# Nanobody substitutions against a DUF4258 protein

The target, a DUF4258 domain-containing protein from Fibrobacteraceae: MNIRISDHAKQHMASCSITEQEVRDLFDEKIPVVKAYQSKEYEDCIEILAEISGKYCKIVYSYITNTVTTAFKLRKNQWLKLTK

The starting nanobody: QVQLVETGGGLVQAGGSLRLSCAASGNFGGANRIGWYRQAPGKQRELVAAIFFFFFALYADSVQGRFTISRDNAKNAVYLQMNSLTPEDTAVYFCNADGRDINPDWEQYDYWGQGTQVTVSS

Folding the sequences together gives this model.
């Protein structure tokens, strides 16, 4: 999958130790997607939940620009609420 | 070259159902987005339904709950099940796919089928 990753997303990923390759692997079916849904917070975006290298992650993808706009680590209680 | 062919259109009475199929001469498997658009005479082409990657489907508000998009990677096909049709659903329906897998060196290019007519009578 050929996706874009914004500079903003790269900065957040770096602070959470999420690599660009791990995000690309998610979109290439090499890392399982646990849940995906239309974002209520971000217009025209899909929120994707995945466990990446032991981290509970949310990846926000814009289907208008084909861009991961942000990605960050979730706390365990946030993860459990969203994946239930 | 990737060719998209829509089938399943036709004439149906209001309240009826149709199933549209989109088959590709190439492989859909790497496309980010595969979707159905429609265009009625004198109107702009509008999104009906899209399936993103392998895990998310999106629908226009006007068809939510009546239409279902599905993807069969083994058959290299995408389907649109249309239920509870009304005359407002009358349009030419087009299959669309993101063509990035055909040439990894290219800018993204969309691929479109020629369309299939759906006519819903009162």
């Amino acid at each position: 999958m050929n996706i874009r990753i914004s500079d903003h997303a790269k900065q957040h990923m770096a602070s959470c130790s999420i690599t660009e390759q791990e995000v690309r692997d998610l979109f290439d079916e090499k890392i399982p997607v646990v849940k995906a849904y239309q974002s209520k917070e971000y217009e025209d975006c899909i929120e994707i939940l995945a466990e990446i290298s032991g981290k509970y992650c949310k990846i926000v993808y814009s289907y208008i620009t084909n861009t991961v706009t942000t990605a960050f680590k979730l706390r365990k209680n946030q993860w459990l609420k969203l994946t239930k | 070259q990737v060719q998209l062919v829509e089938t399943g259109g036709g004439l149906v009475q209001a309240g009826g159902s149709l199933r549209l199929s989109c088959a590709a001469s190439g492989n859909f498997g790497g496309a980010n987005r595969i979707g159905w658009y429609r265009q009625a005479p004198g109107k702009q082409r509008e999104l009906v339904a899209a399936i993103f990657f392998f895990f998310f489907a999106l629908y226009a508000d006007s068809v939510q709950g009546r239409f279902t998009i599905s993807r069969d990677n083994a058959k290299n096909a995408v389907y649109l099940q249309m239920n509870s049709l009304t005359p407002e659903d009358t349009a030419v329906y087009f299959c669309n796919a993101d063509g990035r897998d055909i040439n990894p060196d290219w800018e993204q290019y969309d691929y479109w089928g020629q369309g299939t007519q759906v006519t819903v009578s009162s």

The site combines the target's N-terminus, Phe27 in a helix, strand residues including Ile46, Ile48 and Tyr61, and loop residues such as Tyr63. The binder covers it with five consecutive CDR2 phenylalanines, Phe52 to Phe56, alongside Asn32 of CDR1. Numbering is sequential along each chain, without an antibody scheme.

All structures and outcomes here are computed, not measured by experiment. Each candidate is made from the incumbent, the best design so far, and compared with it. Substitutions are always in the binder.

## F53R and W106G

Binder Phe53 packs against target Met1, Ile3, Phe27 and Tyr61, while Trp106 in CDR3 has no steady contact. True or false: these substitutions would cost the binder some predicted binding.

False; predicted binding is retained, and the incumbent stays. Arg53 keeps only Met1, and Gly106 makes no steady contact. The pose shifts, bringing binder Asn32 and Arg33 onto target Tyr63, which may offset the lost packing.

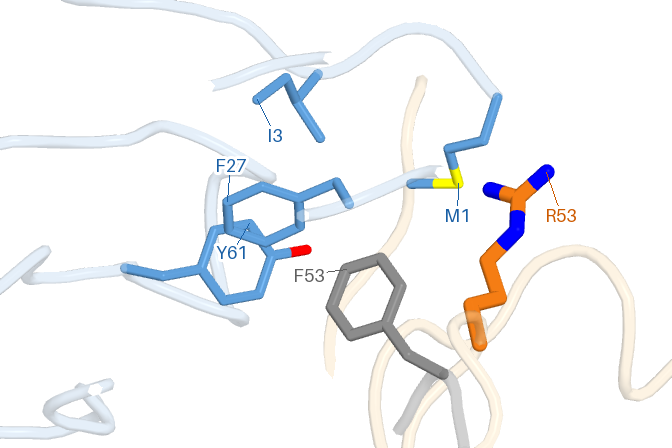
F53R near target Met1, Ile3, Phe27 and Tyr61, with the old side chain gray, the new one orange and target residues blue. In every panel, a dashed line is a polar contact in that particular model; some don't hold up in repeat predictions, and the text doesn't count them.

## N32S, F56V and E107Y

Binder Asn32 hydrogen-bonds to target Asn66 and the Asn2 backbone. Phe56 lies against target Tyr37, Gln38 and Ile46, and Glu107 has no steady partner. Is predicted binding enhanced in this candidate?

No, it is diminished, and no reliable pose emerges. Shortening two contacting side chains together plausibly leaves both short of their partners.

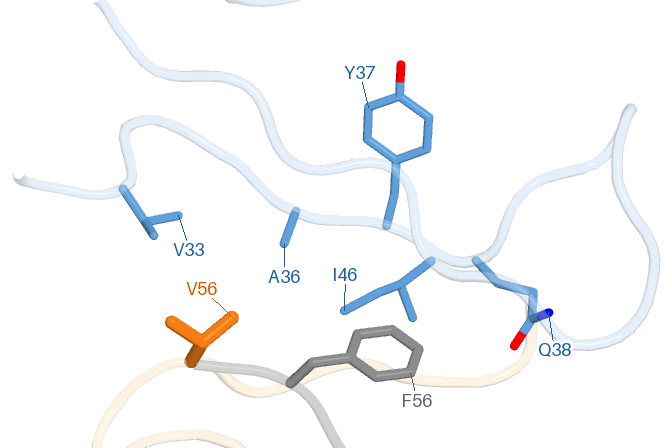
F56V beside target Tyr37, Gln38 and Ile46.

## G29A and F53R

Gly29 in CDR1 grazes target Met1, and Phe53 fills the patch around target Phe27. Indicate whether these substitutions raise, lower or preserve predicted binding.

They lower it, leaving the pose uncertain. Since F53R is tolerated alongside W106G, the added methyl at position 29 may matter, though it is never tested alone.

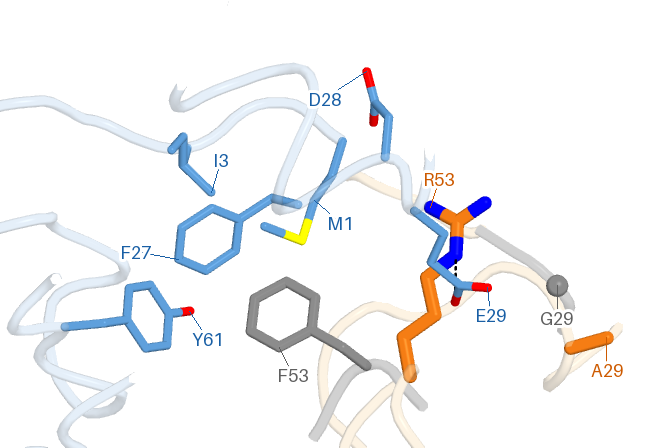
G29A and F53R near target Met1, Phe27 and Glu29.

## N32S, F53R and Q108L

Binder Asn32 supplies hydrogen bonds, Phe53 supplies nonpolar packing, and Gln108 has no steady contact. Do these substitutions make the modelled binder stickier?

No, it is predicted to be less sticky, with no dependable pose. Disturbing two anchors at once may be more than this interface can absorb.

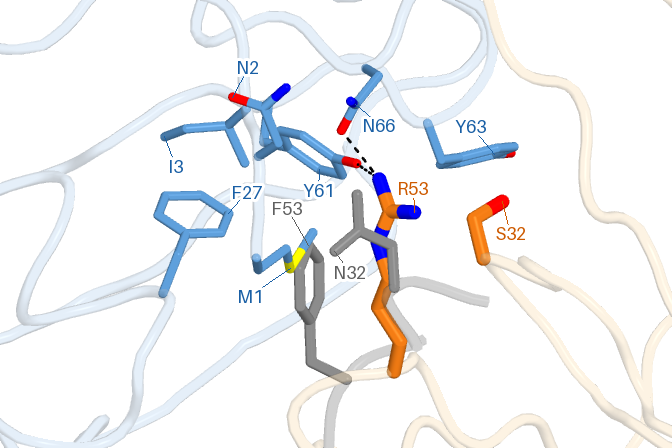
N32S and F53R near target Met1, Asn2, Phe27 and Asn66.

## D105G and E107Y

Neither Asp105 nor Glu107 in CDR3 steadily touches the target. Is predicted binding preserved, improved or reduced following these substitutions?

It is improved, and this candidate becomes the incumbent. Neither new residue makes steady contact, so contacts do not explain the gain. Removing two negative charges might alter the loop's shape or electrostatics.

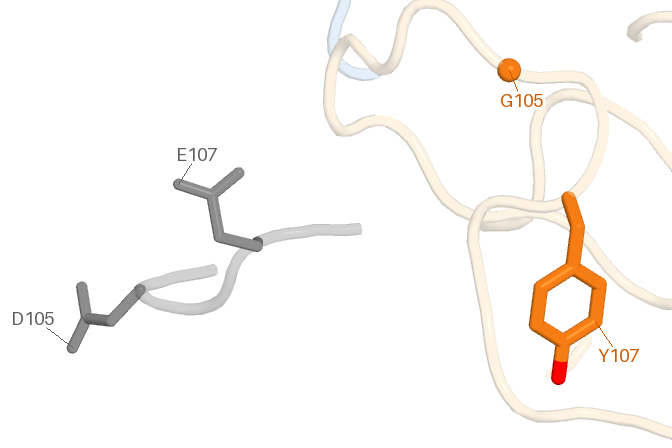
D105G and E107Y, with the old binder laid onto the new pose and no target residue close enough to draw.

## F53L and F56I

Binder Phe53 meets target Met1, Ile3, Phe27 and Tyr61, while Phe56 meets Ala36 to Gln38 and Ile46. True or false: these substitutions would sacrifice some predicted binding.

False; predicted binding rises, and both are carried forward. Leu53 keeps all its partners but Ile3, and Ile56 settles against target Ile46 and Ile48. As the pose shifts, binder Asn32 trades its hydrogen bonds for one to the target's Tyr63 backbone. Smaller, still hydrophobic side chains may let the loop seat better.

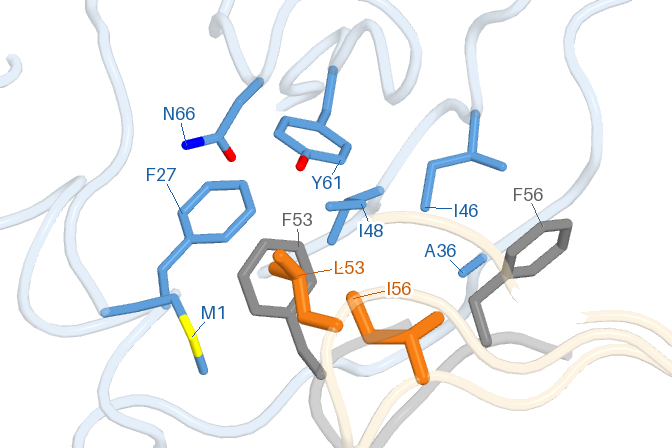
F53L and F56I among target Phe27, Ile46, Ile48 and Tyr61.

## L53Y and I56P

Binder Leu53 rests on target Met1, Phe27 and Tyr61, and Ile56 on Ile46 and Ile48. Does this candidate show enhanced binding in the prediction?

No, predicted binding is greatly diminished, and the pose is unresolved. Proline may distort CDR2, and tyrosine may bring a hydroxyl into nonpolar surroundings.

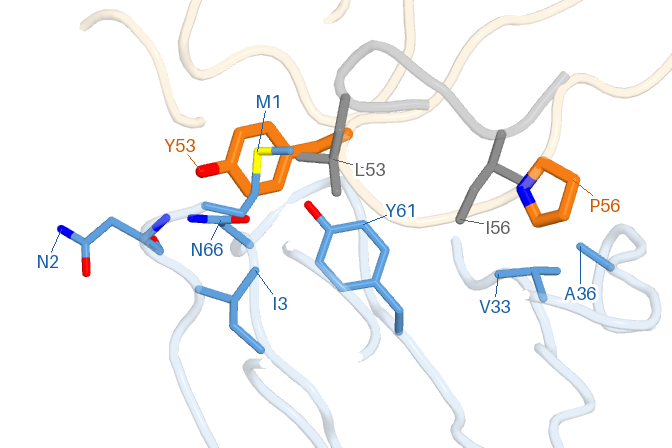
L53Y and I56P laid onto the earlier design's pose, near target Met1, Val33 and Tyr61.

## R33L and F52Y

Binder Arg33 and Phe52 both lean on target Tyr63, and Phe52 also touches Ile46. Would these substitutions raise, lower or preserve computed binding?

They lower it sharply, with no trustworthy pose. An added hydroxyl could crowd the packing against Ile46, but the loss of Arg33 could also contribute.

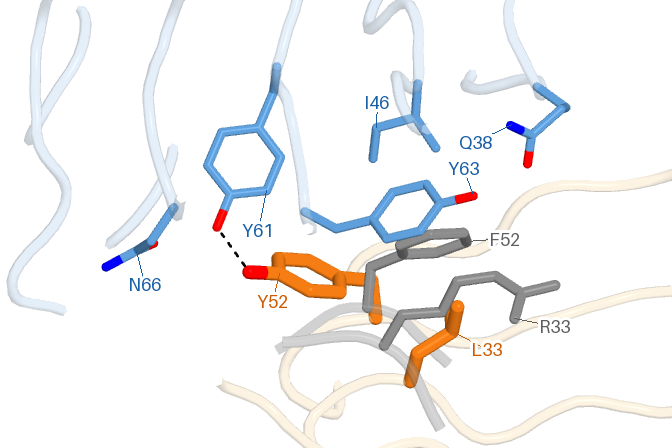
R33L and F52Y near target Ile46 and Tyr63.

## L53R and W106G

Binder Leu53 covers target Met1, Phe27 and Tyr61, while Trp106 has no steady partner. Is this candidate expected to be stickier?

No, it is predicted to be far less sticky. Arg53 retains only Met1, and binder Phe55 and Ile56 lose target Phe27 and Ile46, respectively. The starting design tolerates the same two residues, perhaps because its shift onto Tyr63 offers compensation that the incumbent has already gained.

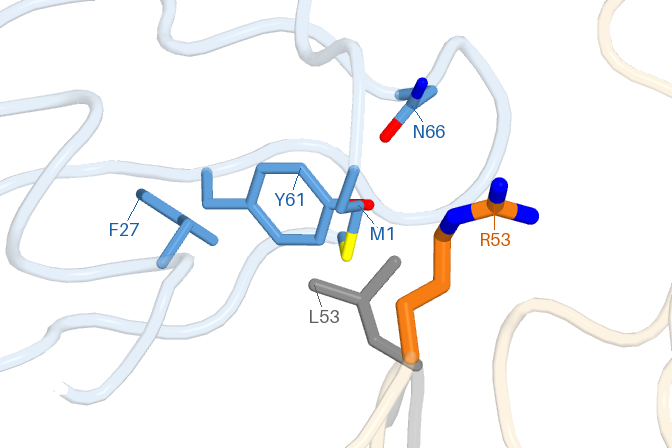
L53R near target Met1, Phe27 and Tyr61.

## F52M and L53V

Binder Phe52 spans target Ile46 and Tyr63, next to Leu53 in the Phe27 patch. Is modelled binding preserved, improved or reduced?

It is greatly reduced, and no convincing pose is found. Hydrophobicity alone seems insufficient: methionine lacks a flat ring, and valine has less reach than leucine.

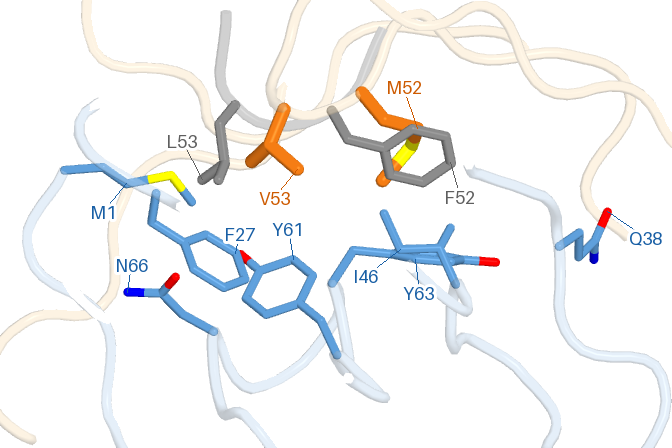
F52M and L53V near target Phe27, Ile46, Tyr61 and Tyr63.

## F54Y and D98L

Binder Phe54 touches target Met1, and Asp98 in CDR3 only brushes target Tyr63 and Ile64. True or false: these substitutions would weaken predicted binding.

False; predicted binding strengthens, making this the incumbent. Tyr54 keeps Met1, while Leu98 packs against both Tyr63 and Ile64. Replacing a carboxylate beside nonpolar surface is the likelier cause, although the substitutions are not separated.

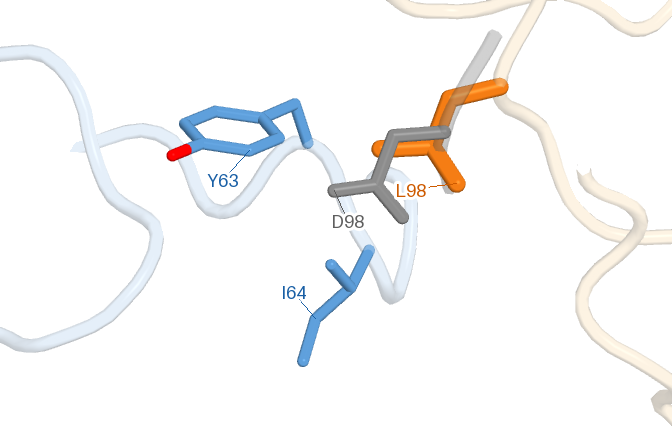
D98L beside target Tyr63 and Ile64.

## R100H and W106M

Binder Arg100 hydrogen-bonds to the target's Ile64 backbone, and Trp106 lacks steady contact. Is computed binding enhanced by these substitutions?

No, it is essentially unaltered, so the incumbent stands. His100 packs on target Ile64 and Thr65, perhaps making up for the hydrogen bond. Met106 finds no steady partner.

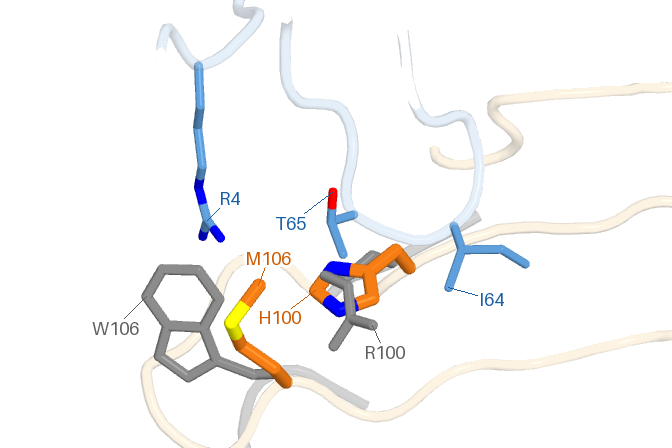
R100H and W106M with target Arg4, Ile64 and Thr65.

## L53I, F55G and R100K

Binder Leu53 sits in the Phe27 patch, Phe55 lies on target Phe27 and Glu29, and Arg100 bonds to the Ile64 backbone. Indicate whether predicted binding rises, falls or holds.

It falls steeply. In a shifted pose, Ile53 has no steady contact and Gly55 merely skims Glu29. Lys100 forms a salt bridge with target Asp44, which apparently cannot replace the lost hydrophobic packing.

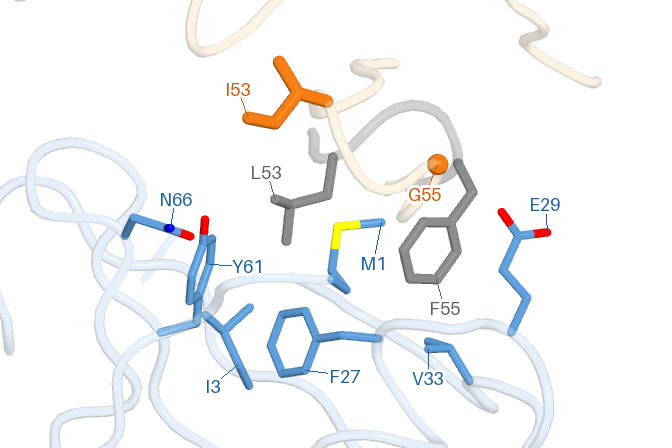
L53I and F55G near target Phe27, Glu29 and Tyr61.

## N32S and W106G

Binder Asn32 hydrogen-bonds to the target's Tyr63 backbone and packs against Tyr63 and Asn66. Trp106 has no steady contact. Do these substitutions make the binder stickier in the model?

No, it is predicted to be less sticky. Ser32 only grazes target Tyr61, probably being too short to do the amide's work. This fits the losses in both earlier candidates containing N32S.

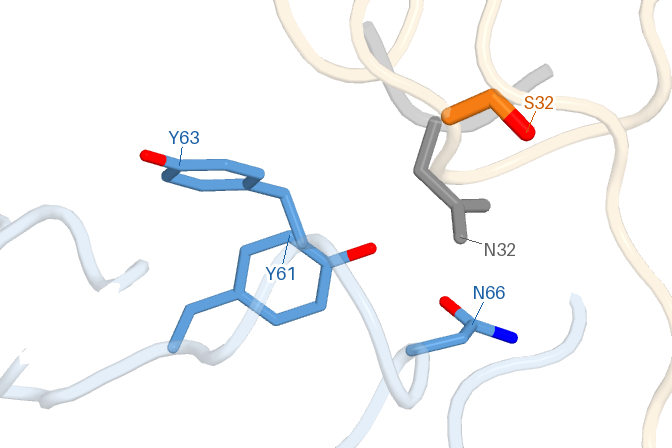
N32S near target Tyr61, Tyr63 and Asn66.

## F52G and I56R

Binder Phe52 and Ile56 share target Ile46, and also touch Tyr63 and Ile48, respectively. Is expected binding preserved, improved or reduced here?

It is heavily reduced, without a reliable pose. Glycine likely leaves a cavity, while arginine brings charge to an aliphatic surface.

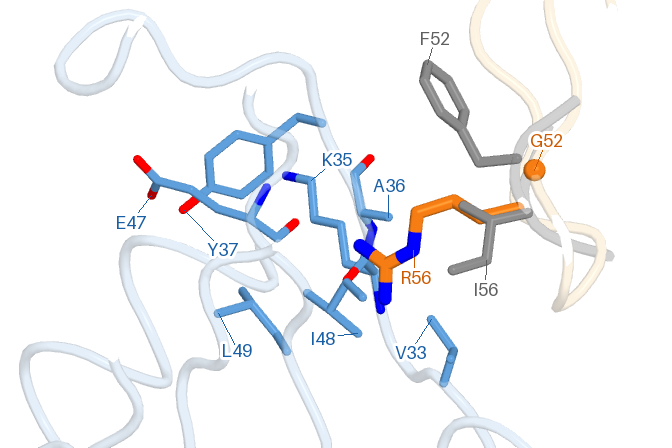
F52G and I56R laid onto the earlier design's pose, near target Val33, Ala36 and Ile48.

## N32D, I56F and L58I

Binder Asn32 bonds to the target's Tyr63 backbone, Ile56 meets Ile46 and Ile48, and Leu58 in CDR2 lies along Ala36 to Gln38. True or false: these substitutions would cost predicted binding.

True; much predicted binding is lost, and the pose is uncertain. Aspartate lacks asparagine's side-chain hydrogen-bond donor, and Ile58 branches closer to the backbone than leucine. Phe56 works in earlier designs, so it is a less obvious cause.

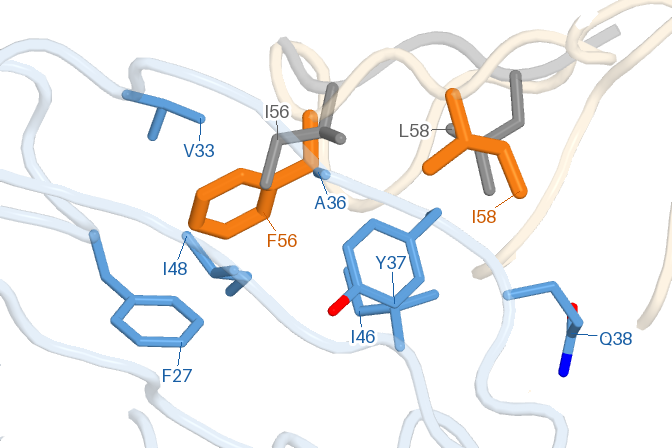
I56F and L58I near target Ala36, Tyr37, Ile46 and Ile48.

## Y54R, W106G and Q108L

Binder Tyr54 touches target Met1, Trp106 has no steady contact, and Gln108 now rests on target Ile64. Is predicted binding enhanced in this candidate?

Yes, it is enhanced, and all three substitutions are kept. Arg54 retains Met1, Leu108 retains Ile64, and Gly106 has no steady partner, while binder Arg33 leaves Tyr63. Leucine may suit Ile64 better than glutamine does, but the contacts do not settle the cause.

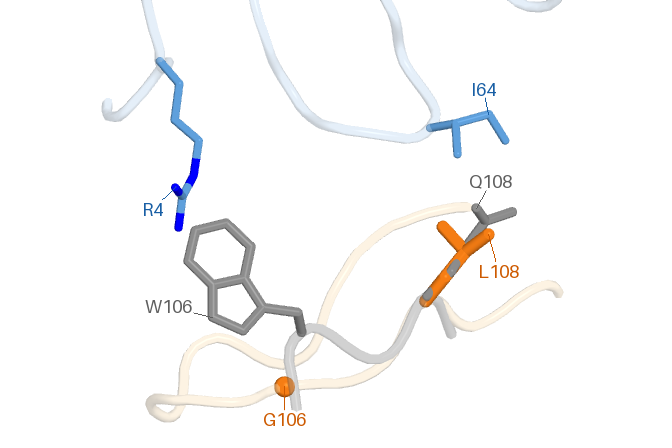
W106G and Q108L with target Arg4 and Ile64.

## What this target wants from a binder

That candidate is the best overall, predicted to bind far better than the start, with a moderately confident interface.

Its sequence: QVQLVETGGGLVQAGGSLRLSCAASGNFGGANRIGWYRQAPGKQRELVAAIFLRFIALYADSVQGRFTISRDNAKNAVYLQMNSLTPEDTAVYFCNALGRDINPGGYLYDYWGQGTQVTVSS

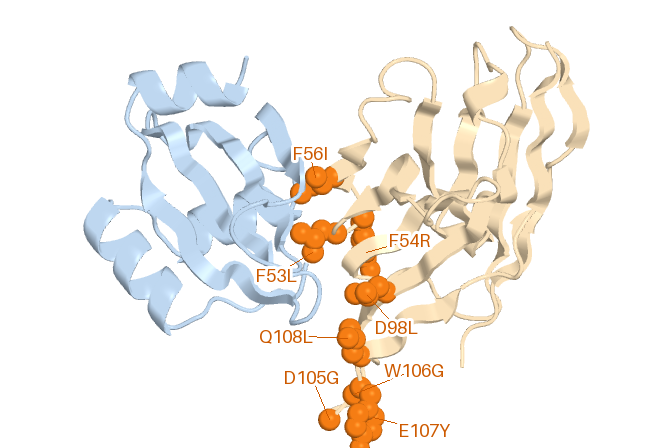
The final complex, with the target pale blue, the binder pale orange and side chains that differ from the start as orange spheres.

The predictions favor a hydrophobic CDR2: Phe52 against target Ile46 and Tyr63, Leu53 against Met1, Phe27 and Tyr61, Phe55 over Phe27 and Val33, Ile56 against Ile46 and Ile48, and Leu58 along Ala36 and Tyr37. They also favor Asn32 bonding to the target's Tyr63 backbone, and leucines at 98 and 108 beside target Ile64.

Binder positions 54, 100 and 106 appear more permissive, and the best design has shed the CDR3 acids at 98, 105 and 107. The predictions discourage serine or aspartate at 32, losing Phe52 or Phe55, charge or β-branching at 53 in the improved pose, and proline or arginine at 56. Because every candidate combines substitutions, these preferences remain inferences.